# Editing a minibinder against a ubiquitin-like domain-containing protein

The target is a ubiquitin-like domain-containing protein from Percomorphaceae, or possibly one domain of it.

Target sequence: MDITISLLKGEPHILRVHPHDTVGSLKILIQQKLGIACETQKLVFVNGSSTTLNNDSATLESYSLRSGAKLSLLVTPVTPVAPIQVFFQNDKGVNTTYDIKPDETVSHFKSRVEAREGVAVSQQRLLHEGKEMNEGKLSNYKIRANSTIFQTLRLRGG

Starting binder: SYYYDAREIFSQFDDEEDRLYFRYLLRRNGMEVLLALFDSKEELVEKVKKNAAPNVDEYRKAQ

The predicted pose of the binder on its target:
């Protein structure tokens, strides 16, 4: 099937793909044809609602793409990010530091806290500026150099 | 309706080149696509400002 890739500007590009190809394989084809690194690609399909093709393992047909589909491509620069230092105050008031990358996920950071502090990820409640961090990237919560992340405990049976 | 979203974004530009570039993007992509591609209107505004300067001729073709 033929799909159209439209960037913010310039001519659209028609790519021949198969319905069983994955989003990841499509991103590789875009890299091969257009020179756009896979990790910088954000693909959106708008067909009455908007859908971001976030699952690189999913097939194109699972997103309901058919011949003639128009995908919009945004090139999002991957910032090579030096780690920044943040402060961490645990539930007992003990202060430590972490070197983090702003694009690090909350889930990955919680795993690091478990490894260092011994508190299970499921018991961790992390706050920055009064906002609980559960999903997404640390940068989504405005974490910067010298920010303080506060830990409280979730009281769970088990 | 996306009319108010477009008005809000247009109001954030002081430079005619930025307004021309946003108009080009709007006509080419549609407001729904632009809002889906960017995480916020502020990111869209920043993208326009970063990319408006180098080539006025592309923007004229969108008229």
């Amino acid at each position: 099937m033929d799909i159209t890739i439209s960037l913010l500007k310039g001519e659209p590009h028609i790519l021949r793909v198969h319905p069983h190809d994955t989003v990841g394989s499509l991103k590789i084809l875009i890299q091969q044809k257009l020179g756009i690194a896979c990790e910088t690609q954000k693909l959106v399909f708008v067909n009455g609602s908007s859908t971001t093709l976030n699952n690189d393992s999913a097939t194109l047909e699972s997103y309901s793409l058919r011949s003639g589909a128009k995908l919009s491509l945004l090139v999002t620069p991957v910032t090579p990010v030096a780690p920044i230092q943040v402060f961490f105050q645990n539930d007992k008031g003990v202060n430590t530091t972490y070197d983090i990358k702003p694009d690090e996920t909350v889930s990955h950071f919680k795993s690091r806290v478990e490894a260092r502090e011994g508190v299970a990820v499921s018991q961790q409640r992390l706050l920055h500026e009064g906002k609980e961090m559960n999903e997404g990237k640390l940068s989504n919560y405005k974490i910067r150099a010298n920010s303080t992340i506060f830990q409280t405990l979730r009281l769970r049976g088990g | 309706s996306y009319y108010y979203d477009a008005r809000e974004i247009f109001s954030q530009f002081d430079d005619e080149e930025d307004r021309l570039y946003f108009r080009y993007l709007l006509r080419r992509n549609g407001m729904e696509v632009l809002l889906a591609l960017f995480d916020s209107k502020e990111e869209l505004v920043e993208k326009v400002k970063k990319n408006a300067a180098p080539n006025v001729d592309e923007y004229r073709k969108a008229q």

All structures and binding outcomes here are computed predictions, not measurements.

## Lys47Tyr and Pro54Glu

In the binder's fourth helix, Lys47 rests against target Leu8, while Pro54 makes no lasting contact. How does a candidate with tyrosine and glutamate here compare with the start?

Result: The modelled interaction gets stronger, and both edits carry forward. Tyr47 still meets target Leu8, and Glu54 stays clear. Binder Arg28 and Glu58 gain contacts with target Lys9, while Tyr24 loses one and Asn29 drops a hydrogen bond. An aromatic ring plausibly suits leucine better than lysine does, though neither edit is tested alone.

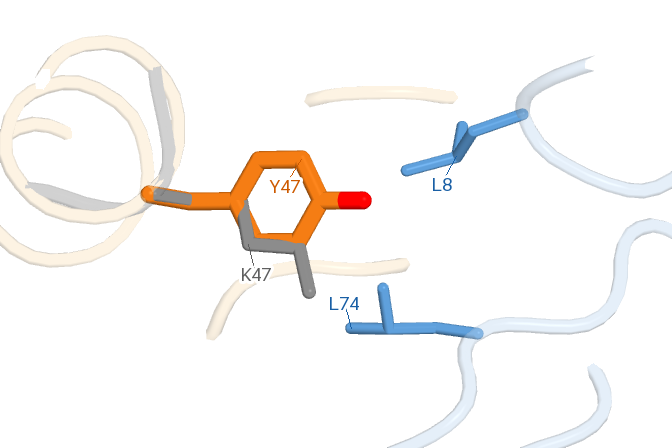
Lys47Tyr near target Leu8 and Leu74, with the old side chain gray, the new one orange and target residues blue. Only one of the repeated predictions is pictured each time, with dashes for its possible hydrogen bonds; the text goes by what most predictions agree on, which may be fewer bonds.

## Tyr2Leu, Val33Ala, Glu42Arg and Asp57Glu

Of these binder residues, only Val33 in helix 3 steadily touches the target, at Val46. What do the four edits do to the best design so far?

Result: The modelled interaction is about unchanged, and the candidate is set aside. Ala33 just grazes target Val44, Val46 and Ser72, and the other three remain out of contact. Valine's extra bulk appears dispensable.

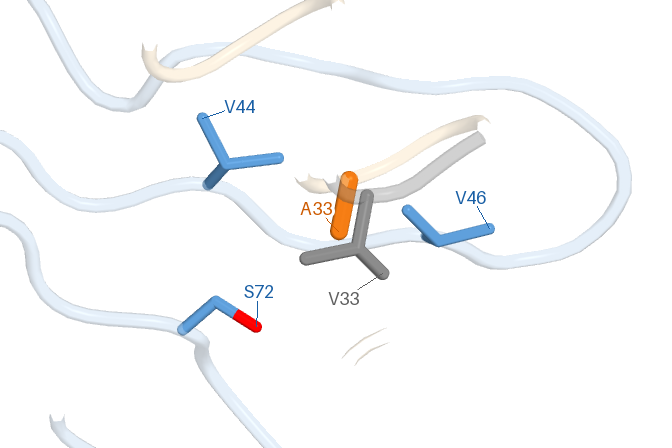
Val33Ala beside target Val44, Val46 and Ser72.

## Leu25Ala, Glu32Tyr, Ala36Lys and Phe38Glu

Binder Leu25 in helix 2 contacts target Leu8. Along helix 3, Glu32, Ala36 and Phe38 meet target Val46, Val44 and Leu74, respectively. How does this candidate fare?

Result: The modelled interaction gets much weaker, with no reliable binding arrangement, so the edits are dropped. Shrinking leucine and placing charges against hydrophobic residues could both contribute.

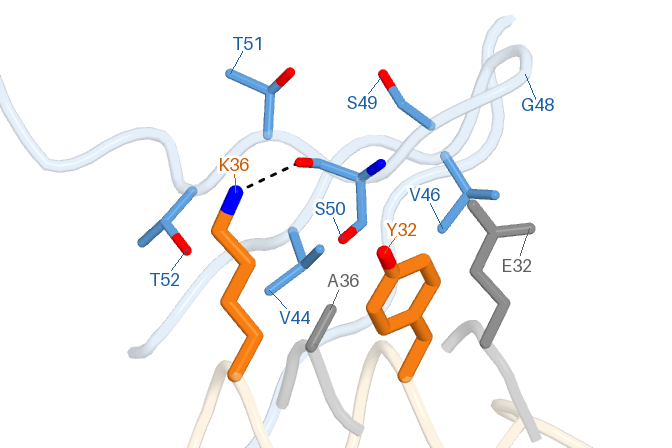
Ala36Lys and Glu32Tyr near target Val44, Val46 and Ser50.

## Glu32Ala and Ala36Val

Binder Glu32 lies against target Val46, and Ala36 against target Val44. What if the first shrinks and the second grows?

Result: The pair is rejected, as the modelled interaction weakens sharply. Ala32 loses contact, while Val36 touches target Val44 and Ser50 and hydrogen-bonds through its backbone to target Lys42. Uncovering Val46 may be costly, or valine, which favors helices less than alanine, may fit poorly.

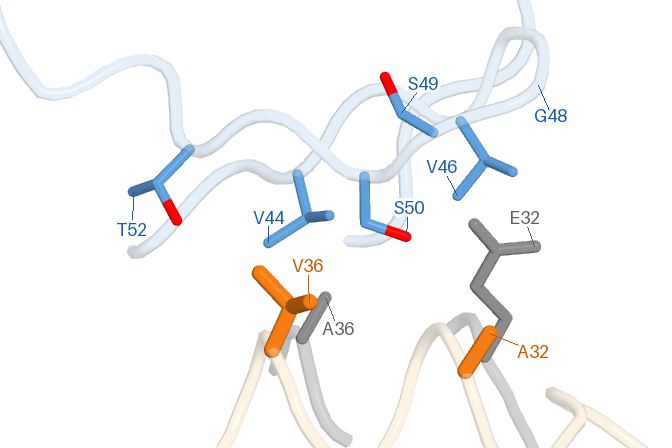
Ala36Val and Glu32Ala near target Val44, Val46 and Ser50.

## Arg28Asp, Glu32His, Tyr47Leu and Glu58Met

Binder Arg28 in helix 2 hydrogen-bonds to the target loop's backbone from Leu7 to Gly10. Binder Glu32, Tyr47 and Glu58 touch target Val46, Leu8 and Lys9, respectively. What follows from replacing all four?

Result: A far weaker modelled interaction, without a dependable placement, rules this candidate out. Aspartate may be repelled by backbone oxygens that accept arginine's hydrogen bonds, but any of the edits could be responsible.

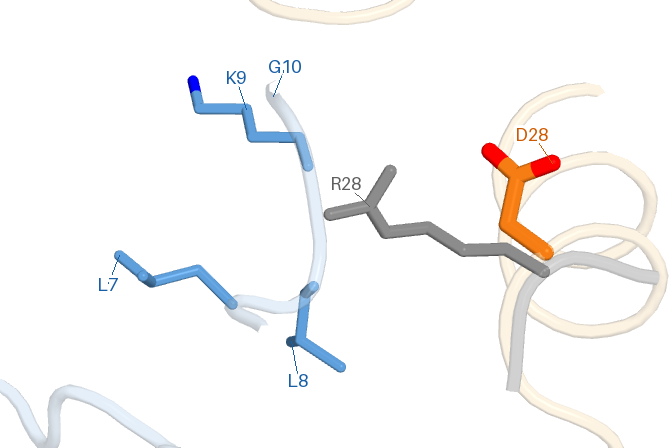
Arg28Asp by target Leu7, Leu8, Lys9 and Gly10.

## Asn29His, Glu32Met, Val33Ala and Asn55Ile

Binder Asn29 in helix 2 brushes target Leu7 and Leu8, and Asn55 in helix 4 brushes target Lys9. Binder Glu32 and Val33 both contact target Val46. How does this combination compare?

Result: The modelled interaction strengthens, making this the best design so far, with all four edits retained. His29 lies against target Ser6, Leu8 and Ser72 and hydrogen-bonds to Ser72 and the Leu7 backbone. Met32 spans target Val46, Gly48, Ser49 and Ser50, Ile55 meets target Lys9, and Ala33 makes only glancing contact.

Binder Tyr21 and Tyr24 gain hydrogen bonds to the target loop as Arg28 gives some up. Histidine's polar ring and methionine's flexible, nonpolar chain probably cover this mixed surface better.

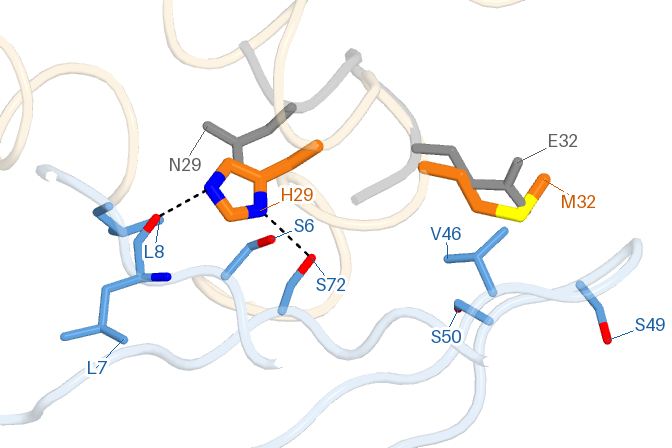
Glu32Met and Asn29His among target Ser6, Leu8, Val46, Ser50 and Ser72.

## Met32Leu, Ala33Arg, Tyr47Met and Glu58Gly

Binder Met32 covers target Val46 and the adjoining loop, and Tyr47 contacts target Leu8 and Leu74. Binder Ala33 skims the target's valines, and Glu58 skims its Lys9. What is the effect of these edits?

Result: The modelled interaction becomes much weaker, the binder's position is uncertain, and nothing is kept. Arginine may be too large and charged for the space by the valines, and glycine could loosen helix 4.

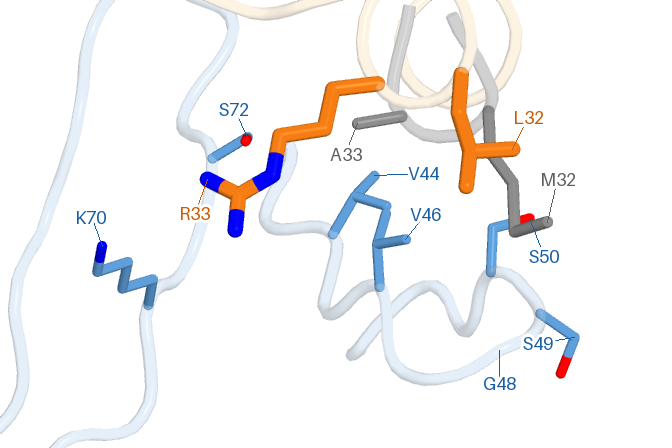
Met32Leu and Ala33Arg near target Val44, Val46, Ser50 and Ser72.

## Tyr24Leu, Phe38Tyr, Asp39Ala and Ile55Val

Binder Tyr24 and Ile55 touch target Lys9, with Tyr24 also hydrogen-bonding to the Gly10 backbone. Binder Phe38 contacts target Leu8 and Leu74, and Asp39, in a loop, forms a salt bridge with target Lys42. Where does this candidate land?

Result: No trustworthy complex emerges, and the far weaker modelled interaction excludes it. Alanine cannot form the salt bridge, and tyrosine brings a hydroxyl toward the leucines; either could matter.

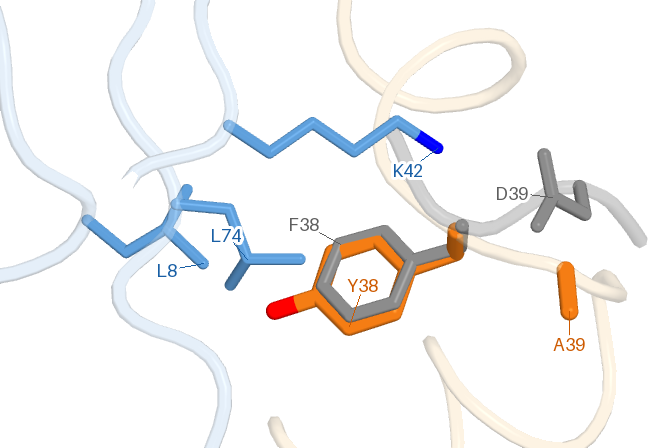
Phe38Tyr and Asp39Ala near target Leu8, Lys42 and Leu74.

## Tyr24Leu, Leu37Arg, Phe38Leu and Asp39Thr

Binder Leu37 in helix 3 rests on target Lys42, Val44, Ser72 and Leu74. Binder Tyr24 meets the target loop, Phe38 the leucines and Asp39 Lys42. How do the substitutions affect predicted binding?

Result: The modelled interaction weakens greatly, with no settled arrangement, and the candidate is discarded. Adding a positive charge near target Lys42 while removing its acidic partner is one likely cause.

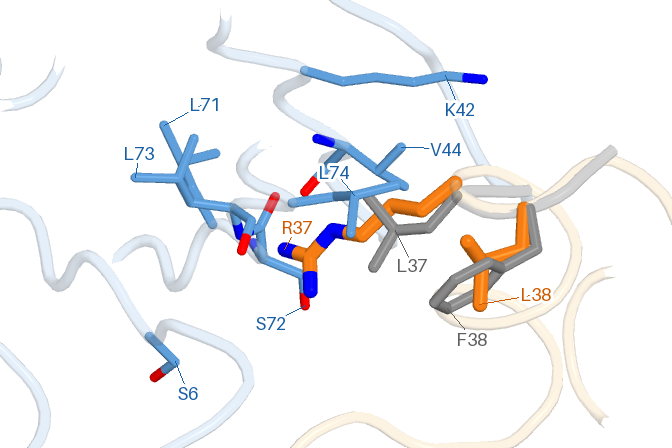
Leu37Arg and Phe38Leu, overlaid on the earlier design's pose, near target Lys42, Val44 and Leu74.

## Tyr21Ile and Tyr24Ile

These helix 2 tyrosines hydrogen-bond to the target backbone, Tyr21 at Leu8 and Tyr24 at Gly10, and Tyr24 also touches target Lys9. What happens with isoleucine at both?

Result: The modelled interaction gets weaker, so the tyrosines stay. Neither isoleucine holds a contact, and binder Arg28 lets go of target Ser6 and Gly10. Binder Asn51 and Glu54 pick up target Lys9, apparently too little to replace the tyrosines' reach and hydroxyl groups.

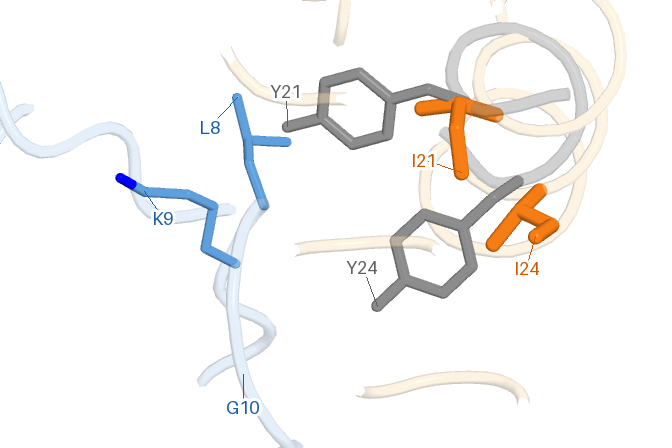
Tyr24Ile and Tyr21Ile beside target Leu8, Lys9 and Gly10.

## Arg28Ser and Glu58Ala

Binder Arg28 now touches target Ser6 and hydrogen-bonds to the Gly10 backbone, while Glu58 grazes target Lys9. What does shortening both do?

Result: Little changes in the modelled interaction, and the best design so far stands. Neither new residue keeps a steady contact. Arg28's hydrogen bond therefore seems optional here, perhaps because binder Tyr21, Tyr24 and His29 also hold that loop.

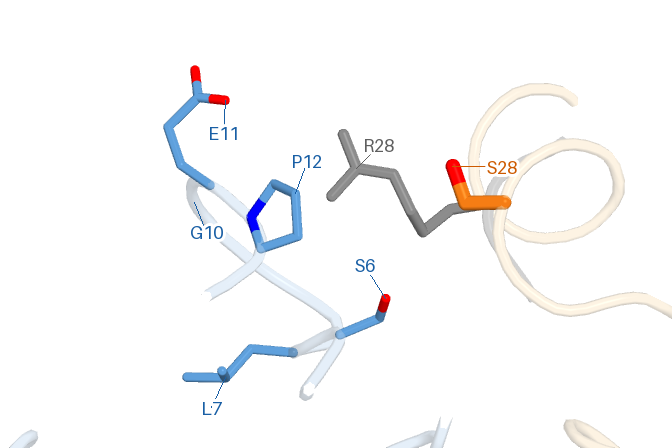
Arg28Ser near target Ser6, Leu7 and Gly10.

## Phe38Glu and Glu58Arg

Binder Phe38 sits against target Leu8 and Leu74, and Glu58 lightly touches target Lys9. How does the candidate respond to an acid at 38 and a base at 58?

Result: Its modelled interaction is far weaker and its placement unreliable, so it is dropped. Burying a charge against leucines is the likelier problem, since position 58 tolerates alanine, although arginine could also repel target Lys9.

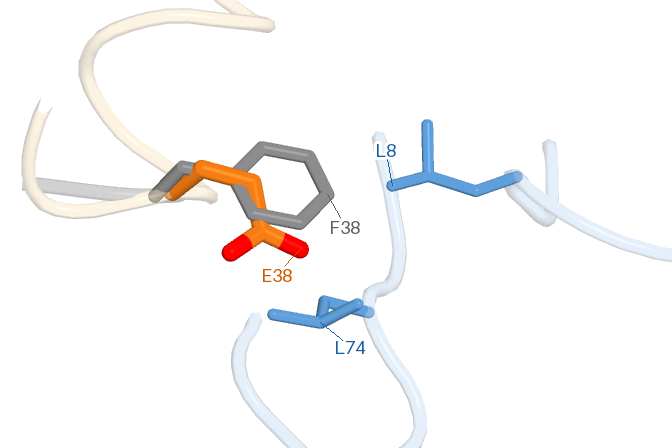
Phe38Glu beside target Leu8 and Leu74.

## Leu25Phe, Arg28Lys, Leu37Lys and Glu58Arg

Binder Leu25 contacts target Leu8, Arg28 meets Ser6 and Gly10, and Glu58 skims Lys9. Binder Leu37 covers target Val44 and Leu74 beside Lys42. What do these edits bring?

Result: They weaken the modelled interaction severely, leave no credible arrangement and are not kept. Lysine at 37, like arginine, probably suits neither the hydrophobic surface nor target Lys42, though the other edits cloud the cause.

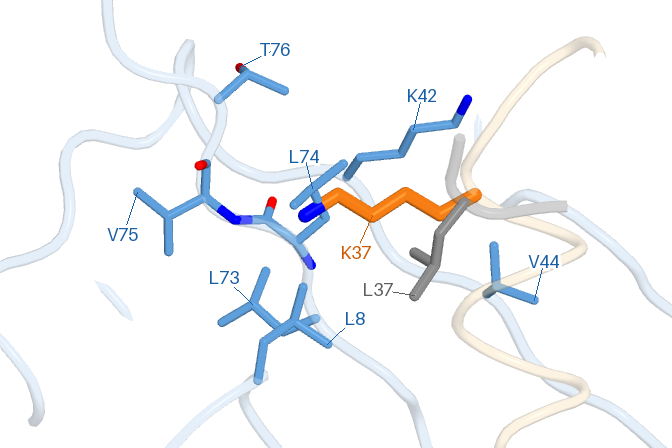
Leu37Lys, overlaid on the earlier design's pose, near target Lys42, Val44 and Leu74.

## Leu25Phe, Arg28Lys, Phe38Tyr and Tyr47Phe

Binder Leu25, Phe38 and Tyr47 all contact target Leu8, while Arg28 meets target Ser6 and Gly10. How do four chemically conservative edits play out?

Result: The modelled interaction gets much weaker, with no convincing complex, and the candidate is rejected. The fit around target Leu8 may be too snug for a ring at 25 or a hydroxyl at 38.

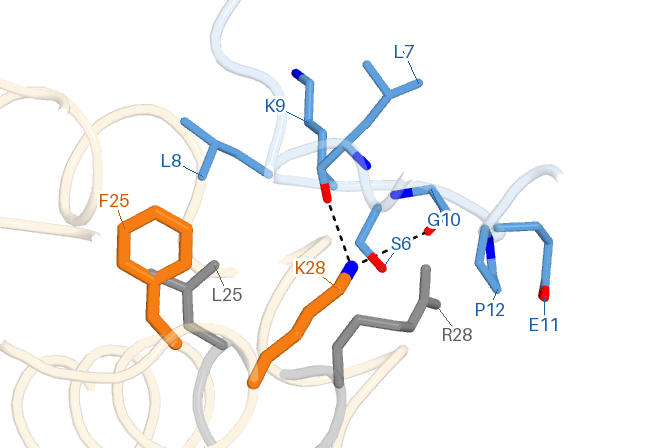
Arg28Lys and Leu25Phe along the target segment from Ser6 to Pro12.

## Tyr21Trp, Arg28Asn, Asp39Met and Glu58Met

Binder Tyr21 and Arg28 hydrogen-bond to the target loop, Asp39 pairs with target Lys42, and Glu58 brushes target Lys9. What is the outcome with these replacements?

Result: With a much weaker modelled interaction and an uncertain position, this candidate is passed over. Since 28 and 58 tolerate shortening, suspicion falls on the lost salt bridge or the bulkier tryptophan.

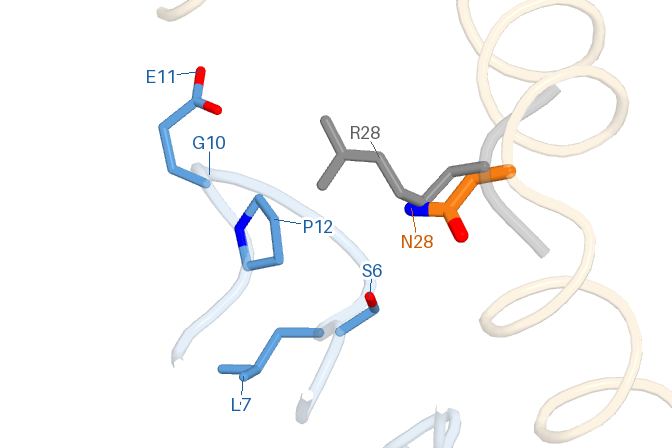
Arg28Asn, overlaid on the earlier design's pose, near target Ser6, Leu7 and Gly10.

## His29Asn and Met32Glu

Binder His29 contacts target Ser6, Leu7, Leu8 and Ser72, and Met32 stretches from target Val46 to Ser50. What if both revert to their starting residues?

Result: The modelled interaction weakens, so His29 and Met32 remain. Asn29 keeps only the hydrogen bond to target Ser72. Glu32 loses target Gly48 but hydrogen-bonds to the Ser50 backbone, and binder Arg28 regains loop contacts. This supports the histidine and methionine as a pair, probably for their broader packing, without separating them.

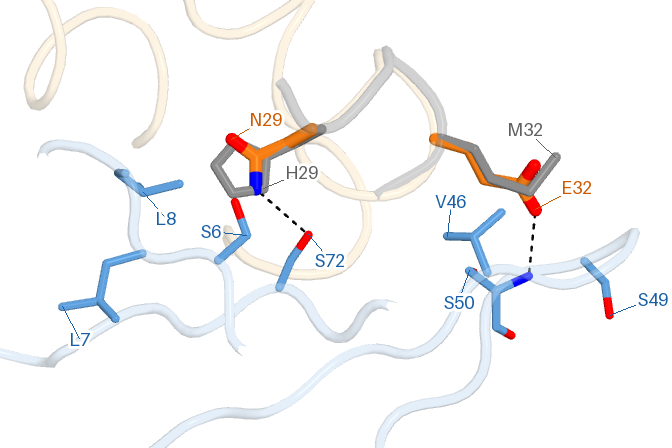
Met32Glu and His29Asn among target Ser6, Leu8, Val46, Ser50 and Ser72.

## Met32Arg and Ile55Asp

Binder Met32 covers target Val46 and the loop beyond it, and Ile55 leans on target Lys9. How do charged residues perform here?

Result: The modelled interaction gets far weaker, and neither edit survives. Arg32 still touches target Val46 and hydrogen-bonds to the Gly48 backbone, and Asp55 forms a salt bridge with target Lys9. However, binder Tyr21 and Tyr24 lose their hydrogen bonds as Arg28 gains others. The new polar contacts may not repay the cost of stripping water from charged groups.

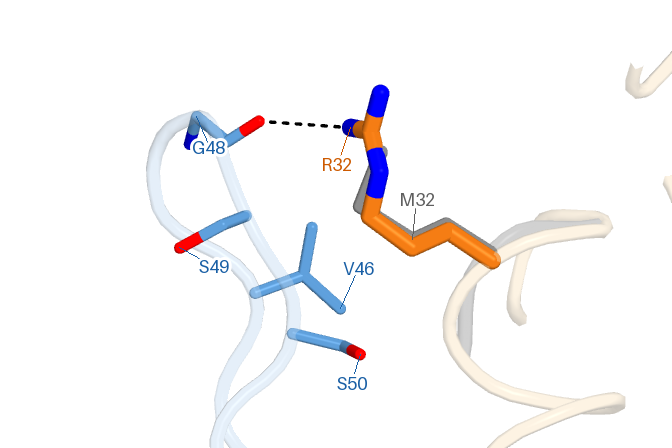
Met32Arg near target Val46, Gly48, Ser49 and Ser50.

## Tyr21Ala, Arg28Val, Ala33Leu and Leu37Val

Binder Tyr21 and Arg28 hydrogen-bond to the target loop. Binder Ala33 grazes target Val44, Val46 and Ser72, and Leu37 covers target Lys42, Val44, Ser72 and Leu74. How does this nonpolar set compare?

Result: A much weaker modelled interaction eliminates it. The binder shifts, Ala21 and Val28 lose contact, and Val37 no longer reaches target Ser72. Leu33 meets target Val46 and Ser72, but its bulk may displace the binder, especially with fewer anchors on the loop.

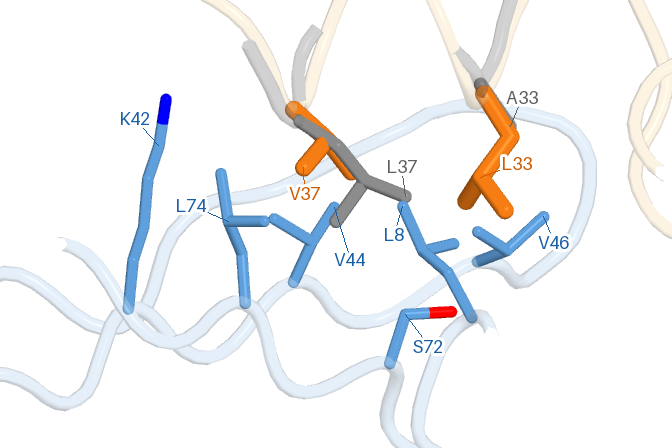
Leu37Val and Ala33Leu near target Val44, Val46, Ser72 and Leu74, with the old binder overlaid on the new pose.

## What the predictions favor

The best design overall carries Asn29His, Glu32Met, Val33Ala, Lys47Tyr, Pro54Glu and Asn55Ile. Its modelled interaction is much stronger than the starting binder's, and its interface is confidently predicted.

Final binder: SYYYDAREIFSQFDDEEDRLYFRYLLRRHGMMALLALFDSKEELVEYVKKNAAEIVDEYRKAQ

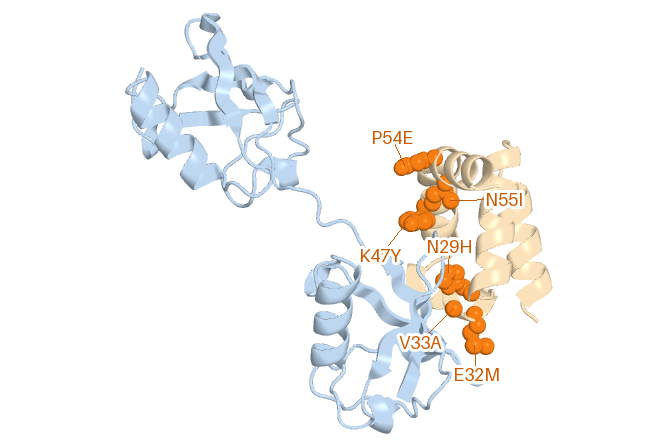
The final complex, with the target pale blue, the binder pale orange and side chains that differ from the start as orange spheres.

The predictions favor close hydrophobic cover of target Leu8, Val44 and Leu74, supplied by binder Leu25, Ala36, Leu37, Phe38 and Tyr47. They also favor a long nonpolar chain at binder position 32 over target Val46, a small residue at 33, and Ile55 against target Lys9.

Around that core, the preferred side chains are polar rings: binder Tyr21, Tyr24 and His29 hydrogen-bond to the target loop's backbone, with His29 also reaching target Ser72. An acid at binder position 39 complements target Lys42. Binder positions 28 and 58 can be shortened with little predicted effect.

Because edits come in groups, individual preferences remain inferences. The predictions argue against placing charges at binder positions 37 and 38, crowding target Leu8, removing the helix 2 tyrosines together, or trading nonpolar packing for charged contacts.